# Designing a minibinder against a Deinococcus carboxymuconolactone decarboxylase family protein

Target sequence: MWESGGIRLTDRERHTIPLGMLAALGREKELGGHVRATANRGVSERDLSDVLQWVAIYAGVPAALGAFNTARRVYTEKPEG

Starting binder, 72 residues: MSRKTKAVLNLLGELAKQYGLDPESAKKPLEAAVEKAVKEGDDPEKIIEVIKKYLSPEQAEEVRFAIDMIFL

Modelled complex:
Amino acid sequence: MWESGGIRLTDRERHTIPLGMLAALGREKELGGHVRATANRGVSERDLSDVLQWVAIYAGVPAALGAFNTARRVYTEKPEG
Amino acid sequence: MSRKTKAVLNLLGELAKQYGLDPESAKKPLEAAVEKAVKEGDDPEKIIEVIKKYLSPEQAEEVRFAIDMIFL
């Protein structure tokens, strides 16, 4: 009996799915917080790019551009203040 | 068609609508630039050079990061 047997989504899926939803809904502040929170939890910049490419295709480019720009701001901010 | 190609073309089609540009005059050079970038190992600079012919410098900067991330 091992606890992991009940988990249906990987940690990466649990983080990329909300990222895609927040991007598609235009929730840019919330998205920025999640991008920052997942940086070291198995969601690479390539993974986020993949998610946002799907957003551009299925949810629309305005939402995807806003999300890419939100990611840009997070990735270029200085974490050591 | 690859996801990268589809995303870039979708992006540019929407920008053409938003900015009132004629996407048909840009379509063939953009498709060629995307194909070249994919073939040569994800070099998006040719795509950006084509875009700059149709967008202002400020508009081009808005999409540049998205294109760079798509080609990570």

Every structure and every verdict on binding below is a prediction from a computed model, not a measurement.

## Arg3 to Asn, Lys4 to Arg and Phe65 to Lys

The first mutant replaces Arg3 and Lys4 in binder helix 1 and Phe65 in helix 4. Their original contacts are unknown, because the starting design, which serves as the template, cannot be placed reliably on the target.

The combination is predicted to be deleterious. The mutant cannot be placed either, so no contacts explain the result, and the template is kept.

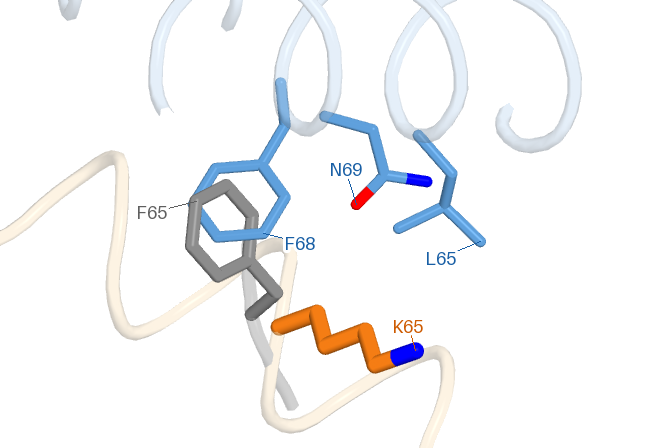
Phe65 to Lys near target Leu65, Phe68 and Asn69, with the old binder laid onto the new pose, the old side chain in gray, the new in orange and target residues in blue. Here and below, any dashes link polar atoms that lie close in one sampled model; a bond that most other predictions lack is treated as absent in the text.

## Met69 to Phe

Met69, in binder helix 4, has no assignable partners in the template. Replacing it with Phe is expected to enhance affinity, and this mutant becomes the template.

A defined complex now emerges. The ring lies against target Glu45, Leu48, Ser49, Phe68, Ala71 and Tyr75, while the residue's backbone hydrogen-bonds to target Ser49. A rigid aromatic group probably fills this largely hydrophobic pocket better than flexible methionine.

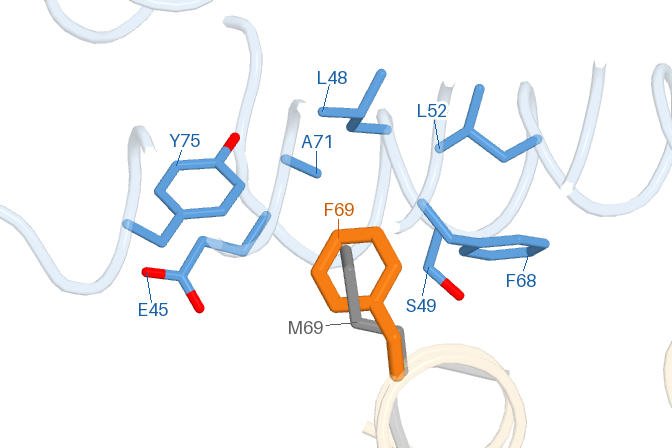
Met69 to Phe among target Glu45, Leu48, Ser49, Leu52, Phe68, Ala71 and Tyr75.

## Lys4 to Thr, Asn10 to Tyr and Ala66 to Trp

In the template, Lys4 grazes target Gln53, Asn10 hydrogen-bonds to the backbone of target Ala56, and Ala66 rests on target Phe68. Together, their replacements are predicted to be neutral and are not adopted.

Thr4 hydrogen-bonds to target Gln53, Tyr10 meets target Ile57 and Val61, and Trp66 covers target Leu65 and Phe68, the latter now also reached by binder Leu11. However, the Asn10 hydrogen bond disappears, as does one between the binder's Ile70 backbone and target Gln53. Added packing may simply offset the lost bonds.

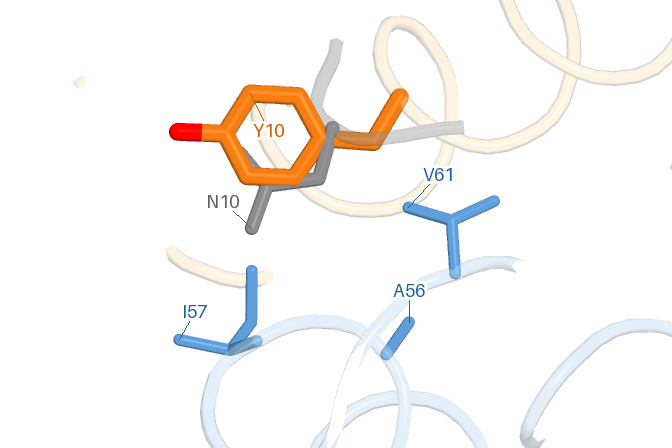
Asn10 to Tyr beside target Ala56, Ile57 and Val61.

## Phe69 to Ala

This replacement removes the binder ring seated between target Leu48, Phe68 and Tyr75. It is predicted to impair binding severely, and Phe69 is retained.

The mutant has no dependable placement. A methyl group presumably leaves the pocket empty, and since nothing else changes, the result marks Phe69 as an anchor.

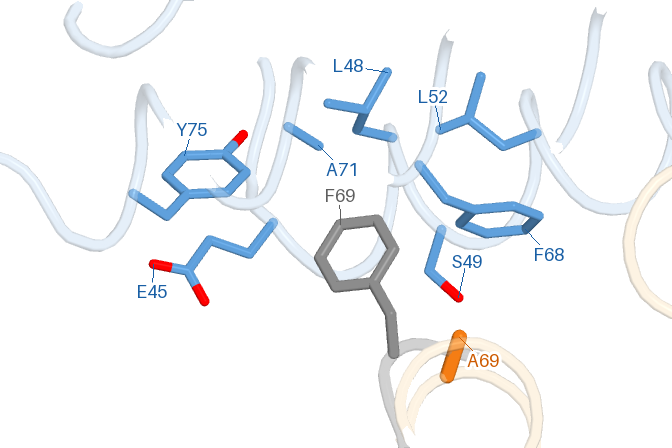
Phe69 to Ala, laid onto the earlier design's pose, with target Leu48, Phe68, Tyr75 and their neighbors.

## Arg3 to Gln and Leu11 to Thr

Binder Arg3 forms a salt bridge with target Asp50, hydrogen-bonds to Gln53 and lies along Trp54 and Ile57. Further along helix 1, Leu11 contacts target Val61 and Leu65. The double replacement is expected to reduce affinity, so the template stands.

The modeled complex becomes uncertain. Small, polar threonine may suit the hydrophobic patch poorly, but its effect cannot be separated from that of removing the arginine.

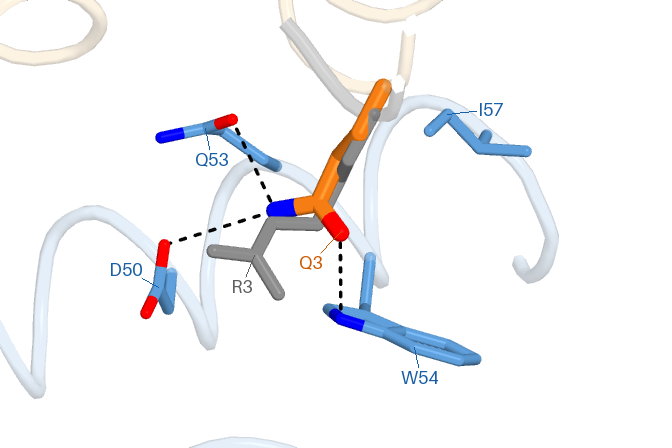
Arg3 to Gln near target Asp50, Gln53, Trp54 and Ile57.

## Glu14 to Ser and Phe65 to Trp

Glu14 of the binder touches target Val61, and Phe65 lies against target Phe68, Ala71 and Arg72. This pair of replacements is predicted to be beneficial and is carried forward.

Ser14 keeps the Val61 contact. Trp65 still meets target Ala71 and Arg72 but trades Phe68 for Tyr75. The larger indole may cover this helix face better, and serine removes a charge from beside a valine; either could account for the gain.

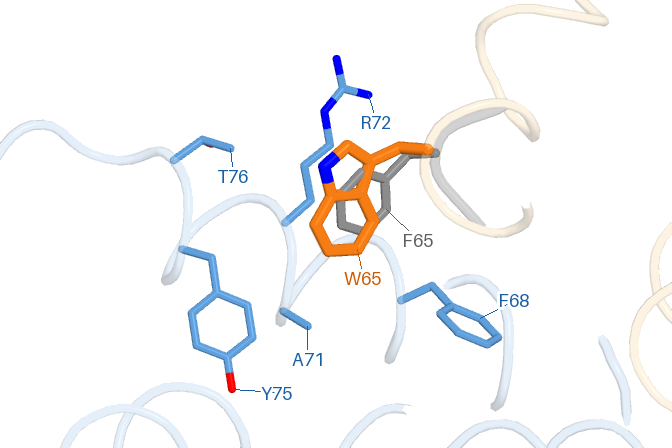
Phe65 to Trp with target Phe68, Ala71, Arg72, Tyr75 and Thr76.

## Phe69 to Tyr and Ile70 to Ala

Next to the binder's Phe69 anchor, Ile70 contacts target Gln53 and Phe68 and makes a backbone hydrogen bond to Gln53. Changing both is predicted to be strongly deleterious, and the mutant is discarded.

No reliable complex remains. The tyrosine hydroxyl may be hard to bury in the pocket, while alanine gives up nonpolar bulk beside it.

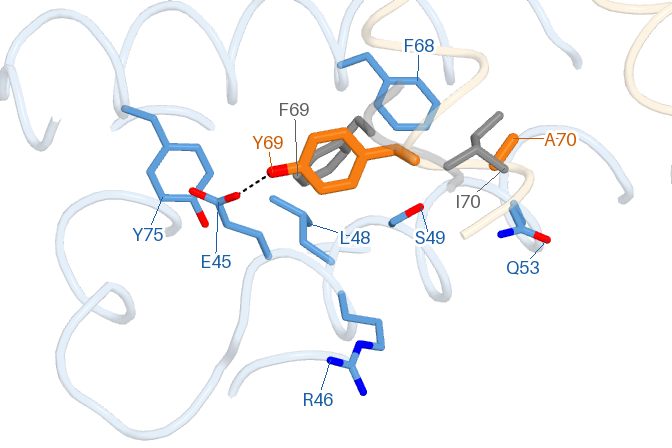
Phe69 to Tyr and Ile70 to Ala near target Leu48, Ser49, Gln53, Phe68 and Tyr75.

## Glu62 to His

Glu62, in binder helix 4, makes only glancing contact with target Asn69. Histidine here is expected to reduce affinity sharply, leaving the template unchanged.

The binder loses its defined position, which so slight a contact does not explain. The glutamate may matter through its charge or by stabilizing its own helix.

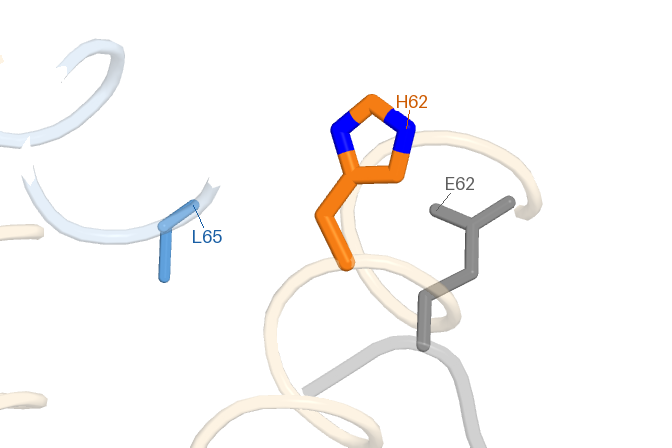
Glu62 to His near target Leu65.

## Lys4 to Leu and Ala66 to Glu

Binder Lys4 brushes target Gln53, and Ala66 faces the ring of target Phe68. The model predicts that this mutant greatly impairs binding, and it is set aside.

Its placement is unresolved. Bulk alone seems an unlikely cause, since Trp66 is accommodated in an earlier mutant. A carboxylate against an aromatic face is a more plausible problem, although Leu4 may contribute.

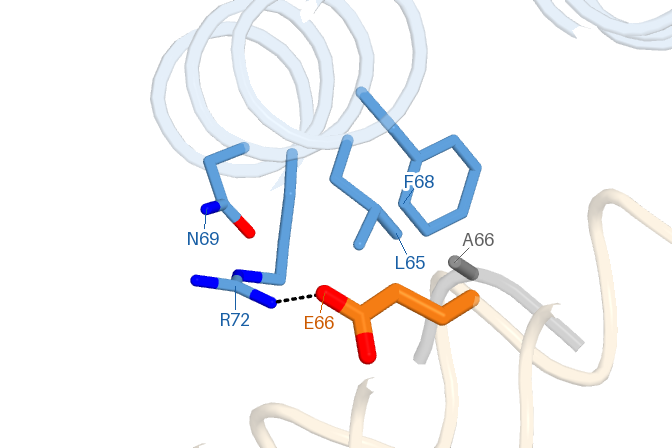
Ala66 to Glu with target Leu65, Phe68, Asn69 and Arg72.

## Glu62 to Lys and Phe69 to Trp

These replacements reverse the charge of binder Glu62, near target Asn69, and enlarge the ring occupying the target's Leu48 pocket. They are predicted to be highly deleterious, and neither is kept.

The mutant cannot be positioned with confidence. Tryptophan may overfill the pocket, but losing Glu62 is already damaging in the histidine mutant, so the indole is not necessarily responsible.

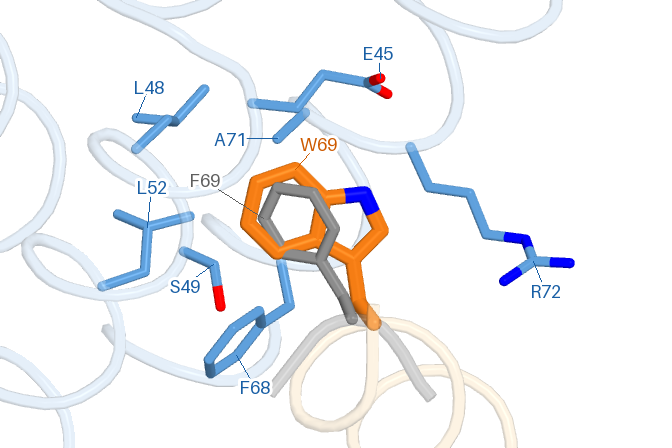
Phe69 to Trp among target Glu45, Leu48, Ser49, Leu52, Phe68, Ala71 and Arg72.

## Arg3 to Thr and Glu61 to Asp

Binder Arg3 pairs with target Asp50 and contacts Gln53, Trp54 and Ile57, whereas Glu61 in helix 4 only skims target Arg72. The mutant is predicted to improve binding and becomes the template.

Thr3 gives up the salt bridge but still hydrogen-bonds to target Gln53 and touches Trp54 and Ile57. Asp61 forms a salt bridge with target Arg72. The binder also gains a backbone hydrogen bond from Lys4 to target Gln53, and packing of Leu11 with target Val61 and of Glu62 with target Asn69. The shorter side chains may let both helices settle closer, and the Asp50 pairing appears dispensable.

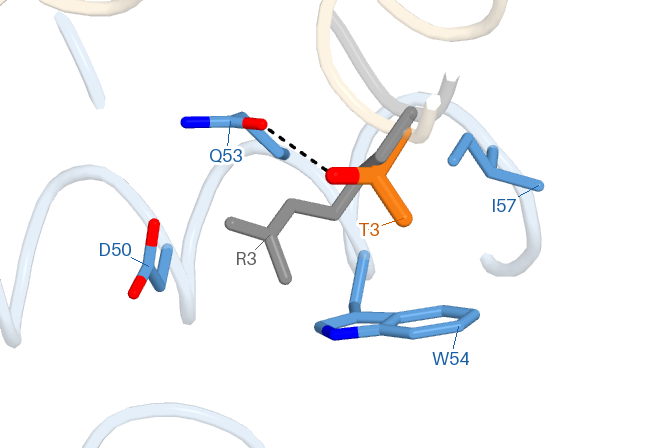
Arg3 to Thr beside target Asp50, Gln53, Trp54 and Ile57.

## Lys6 to Leu and Leu11 to Met

In binder helix 1, Lys6 leans on target Ile57, and Leu11 on target Val61 and Leu65. The two replacements are expected to enhance affinity and both enter the template.

Leu6 offers target Ile57 a wholly nonpolar partner, Met11 extends to target Leu65 and Phe68, and binder Leu15 now meets target Leu65. Better hydrophobic coverage probably outweighs the accompanying loss of the binder's Asp61 salt bridge and Glu62 packing.

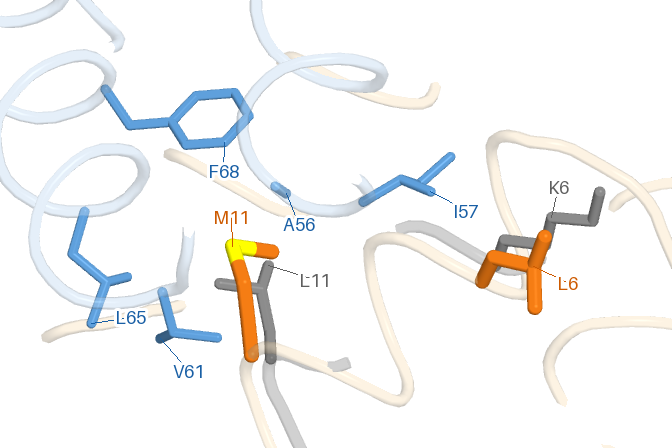
Leu11 to Met and Lys6 to Leu with target Ala56, Ile57, Val61, Leu65 and Phe68.

## Ile51 to Val

Ile51, in binder helix 3, has no persistent contact with the target. Shortening it to Val is predicted to be deleterious, so isoleucine stays.

Val51 is equally uninvolved in the interface. The missing methyl group may loosen the binder's own core.

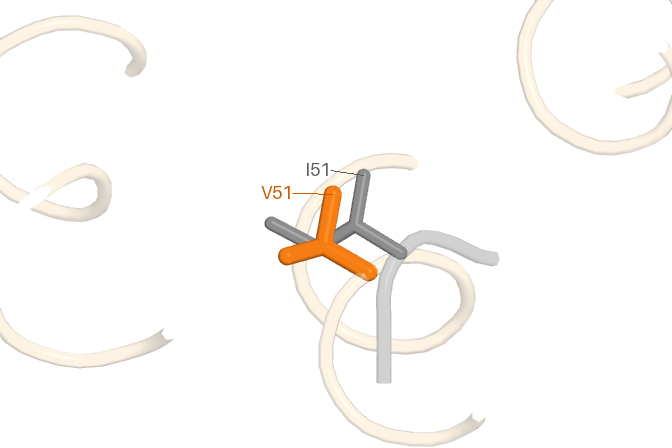
Ile51 to Val, with no target residue close enough to be drawn.

## Ala66 to Val and Phe71 to Leu

Binder Ala66 touches target Phe68, while Phe71, later in helix 4, makes no lasting target contact. A large reduction in affinity is expected for this mutant, which is not pursued.

Without a trustworthy complex, the cause is unclear. Valine adds bulk at the interface, and leucine removes a ring that may support the binder's fold.

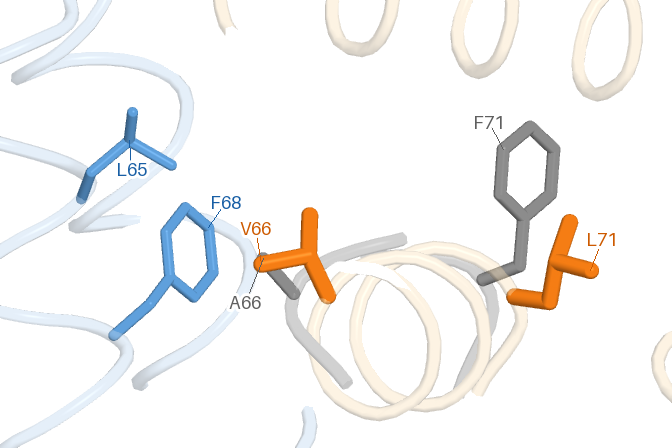
Ala66 to Val and Phe71 to Leu near target Leu65 and Phe68.

## Ala16 to Pro, Pro23 to Met and Ala66 to Val

Neither Ala16 in binder helix 1 nor Pro23 in the following loop engages the target consistently; Ala66 contacts target Phe68. This combination is predicted to be beneficial and forms the next template.

Val66 keeps the Phe68 contact, and Pro16 and Met23 remain outside the interface. Binder Met11 gains target Ala56 and Ala64, while Thr3 loses its hydrogen bond to target Gln53 and Leu15 leaves target Leu65. Proline, which often bends helices, may reposition helix 1, though no replacement is isolated. The tolerance of Val66 here suggests that Phe71 to Leu is the liability in the preceding mutant.

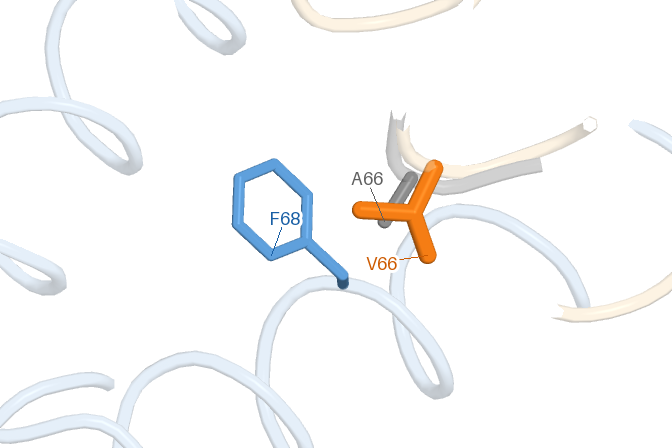
Ala66 to Val against target Phe68.

## Gln18 to Phe and Lys27 to Glu

Binder Gln18 rests against target Leu65, and Lys27 in helix 2 has no regular target partner. Their replacement is predicted to impair binding, and the template is retained.

Phe18 spreads over target Val61, Pro62 and Leu65, while Glu27 stays uninvolved. Binder Asn10 gains packing and a hydrogen bond with target Ile57, and Asp61 regains its bridge to target Arg72. Yet Thr3, Met11 and Trp65 lose contact with target Ile57, Val61 and Tyr75, respectively. The new ring may shift the binder off more valuable contacts, though the charge reversal could also matter.

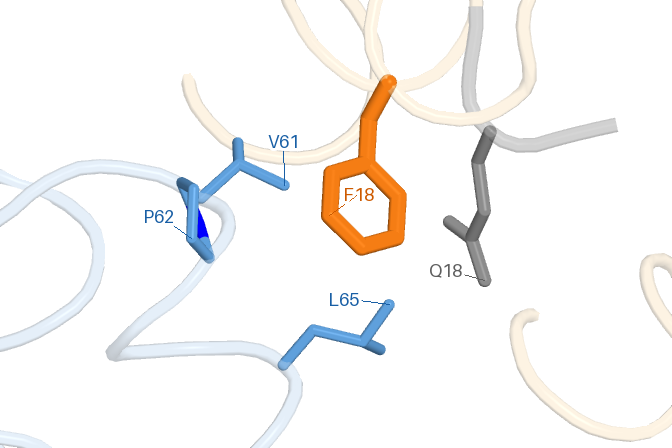
Gln18 to Phe beside target Val61, Pro62 and Leu65.

## Ser14 to Ile and Asp61 to Leu

Binder Ser14 touches target Val61, and Asp61 lies at the fringe of target Arg72. Making both hydrophobic is expected to reduce affinity substantially, and the mutant is rejected.

Ile14 reaches only the same valine, and Leu61 finds no stable partner. Binder Trp65 moves from target Tyr75 to Phe68, and Phe69 loses target Glu45. Extra bulk on helix 1 or the missing charge on helix 4 may unseat these aromatic residues.

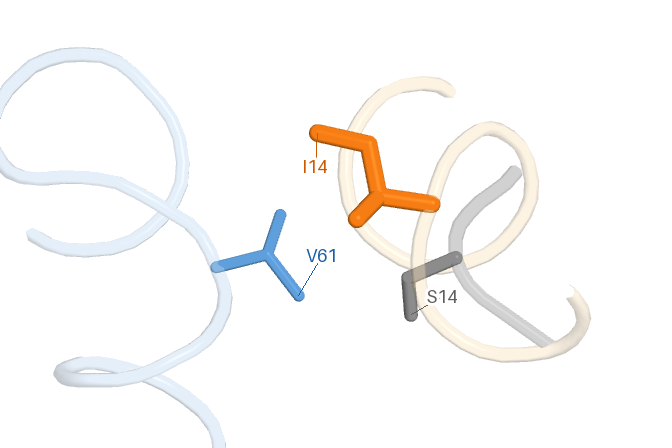
Ser14 to Ile beside target Val61.

## The final design

The best design is the template established by Ala16 to Pro, Pro23 to Met and Ala66 to Val. It also carries Thr3, Leu6, Met11, Ser14, Asp61, Trp65 and Phe69. Its interface is confidently modeled, and it is predicted to bind far better than the starting design.

Final sequence: MSTKTLAVLNMLGSLPKQYGLDMESAKKPLEAAVEKAVKEGDDPEKIIEVIKKYLSPEQADEVRWVIDFIFL

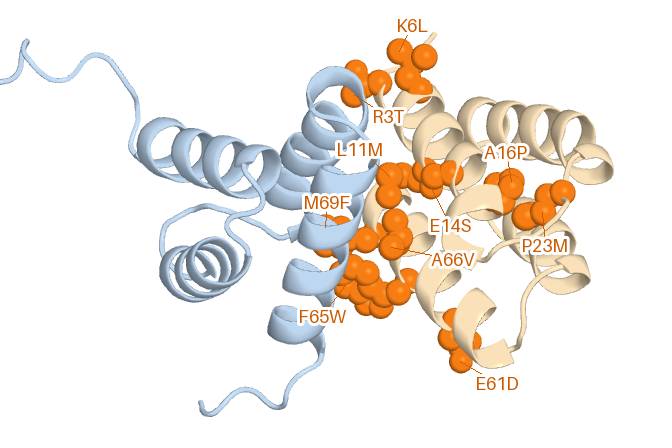
The final complex, with the target in pale blue, the binder in pale orange and side chains that differ from the start as orange spheres.

## What the target asks of a binder

The predictions favor a largely hydrophobic interface built from binder helices 1 and 4. Its best-supported element is Phe69, in the pocket lined by target Leu48, Phe68, Ala71 and Tyr75. Beside it, the favored designs place a large aromatic at position 65, reaching target Tyr75, and nonpolar residues at 66 and 70 against target Phe68. The binder backbone at 69, 70 and 72 adds hydrogen bonds with target Ser49, Gln53 and Arg46.

On helix 1, they favor Thr3, Leu6 and Ala7 around target Ile57, a long, flexible Met11 across target Val61, Leu65 and Phe68, and a small Ser14. Binder Asn10 hydrogen-bonds to the backbone of target Ala56. Most of these preferences come from combined replacements and are less certain individually.

The predictions argue against shrinking Phe69 or trimming Ile51, and for keeping Glu62 despite its slight contact. More tentatively, they disfavor Tyr or Trp at 69, a charge at 66, a small polar residue at 11, bulky hydrophobic residues at 14, 18 or 61, and loss of Phe71. Additional contacts appear worthwhile only when the existing hydrophobic anchors stay seated.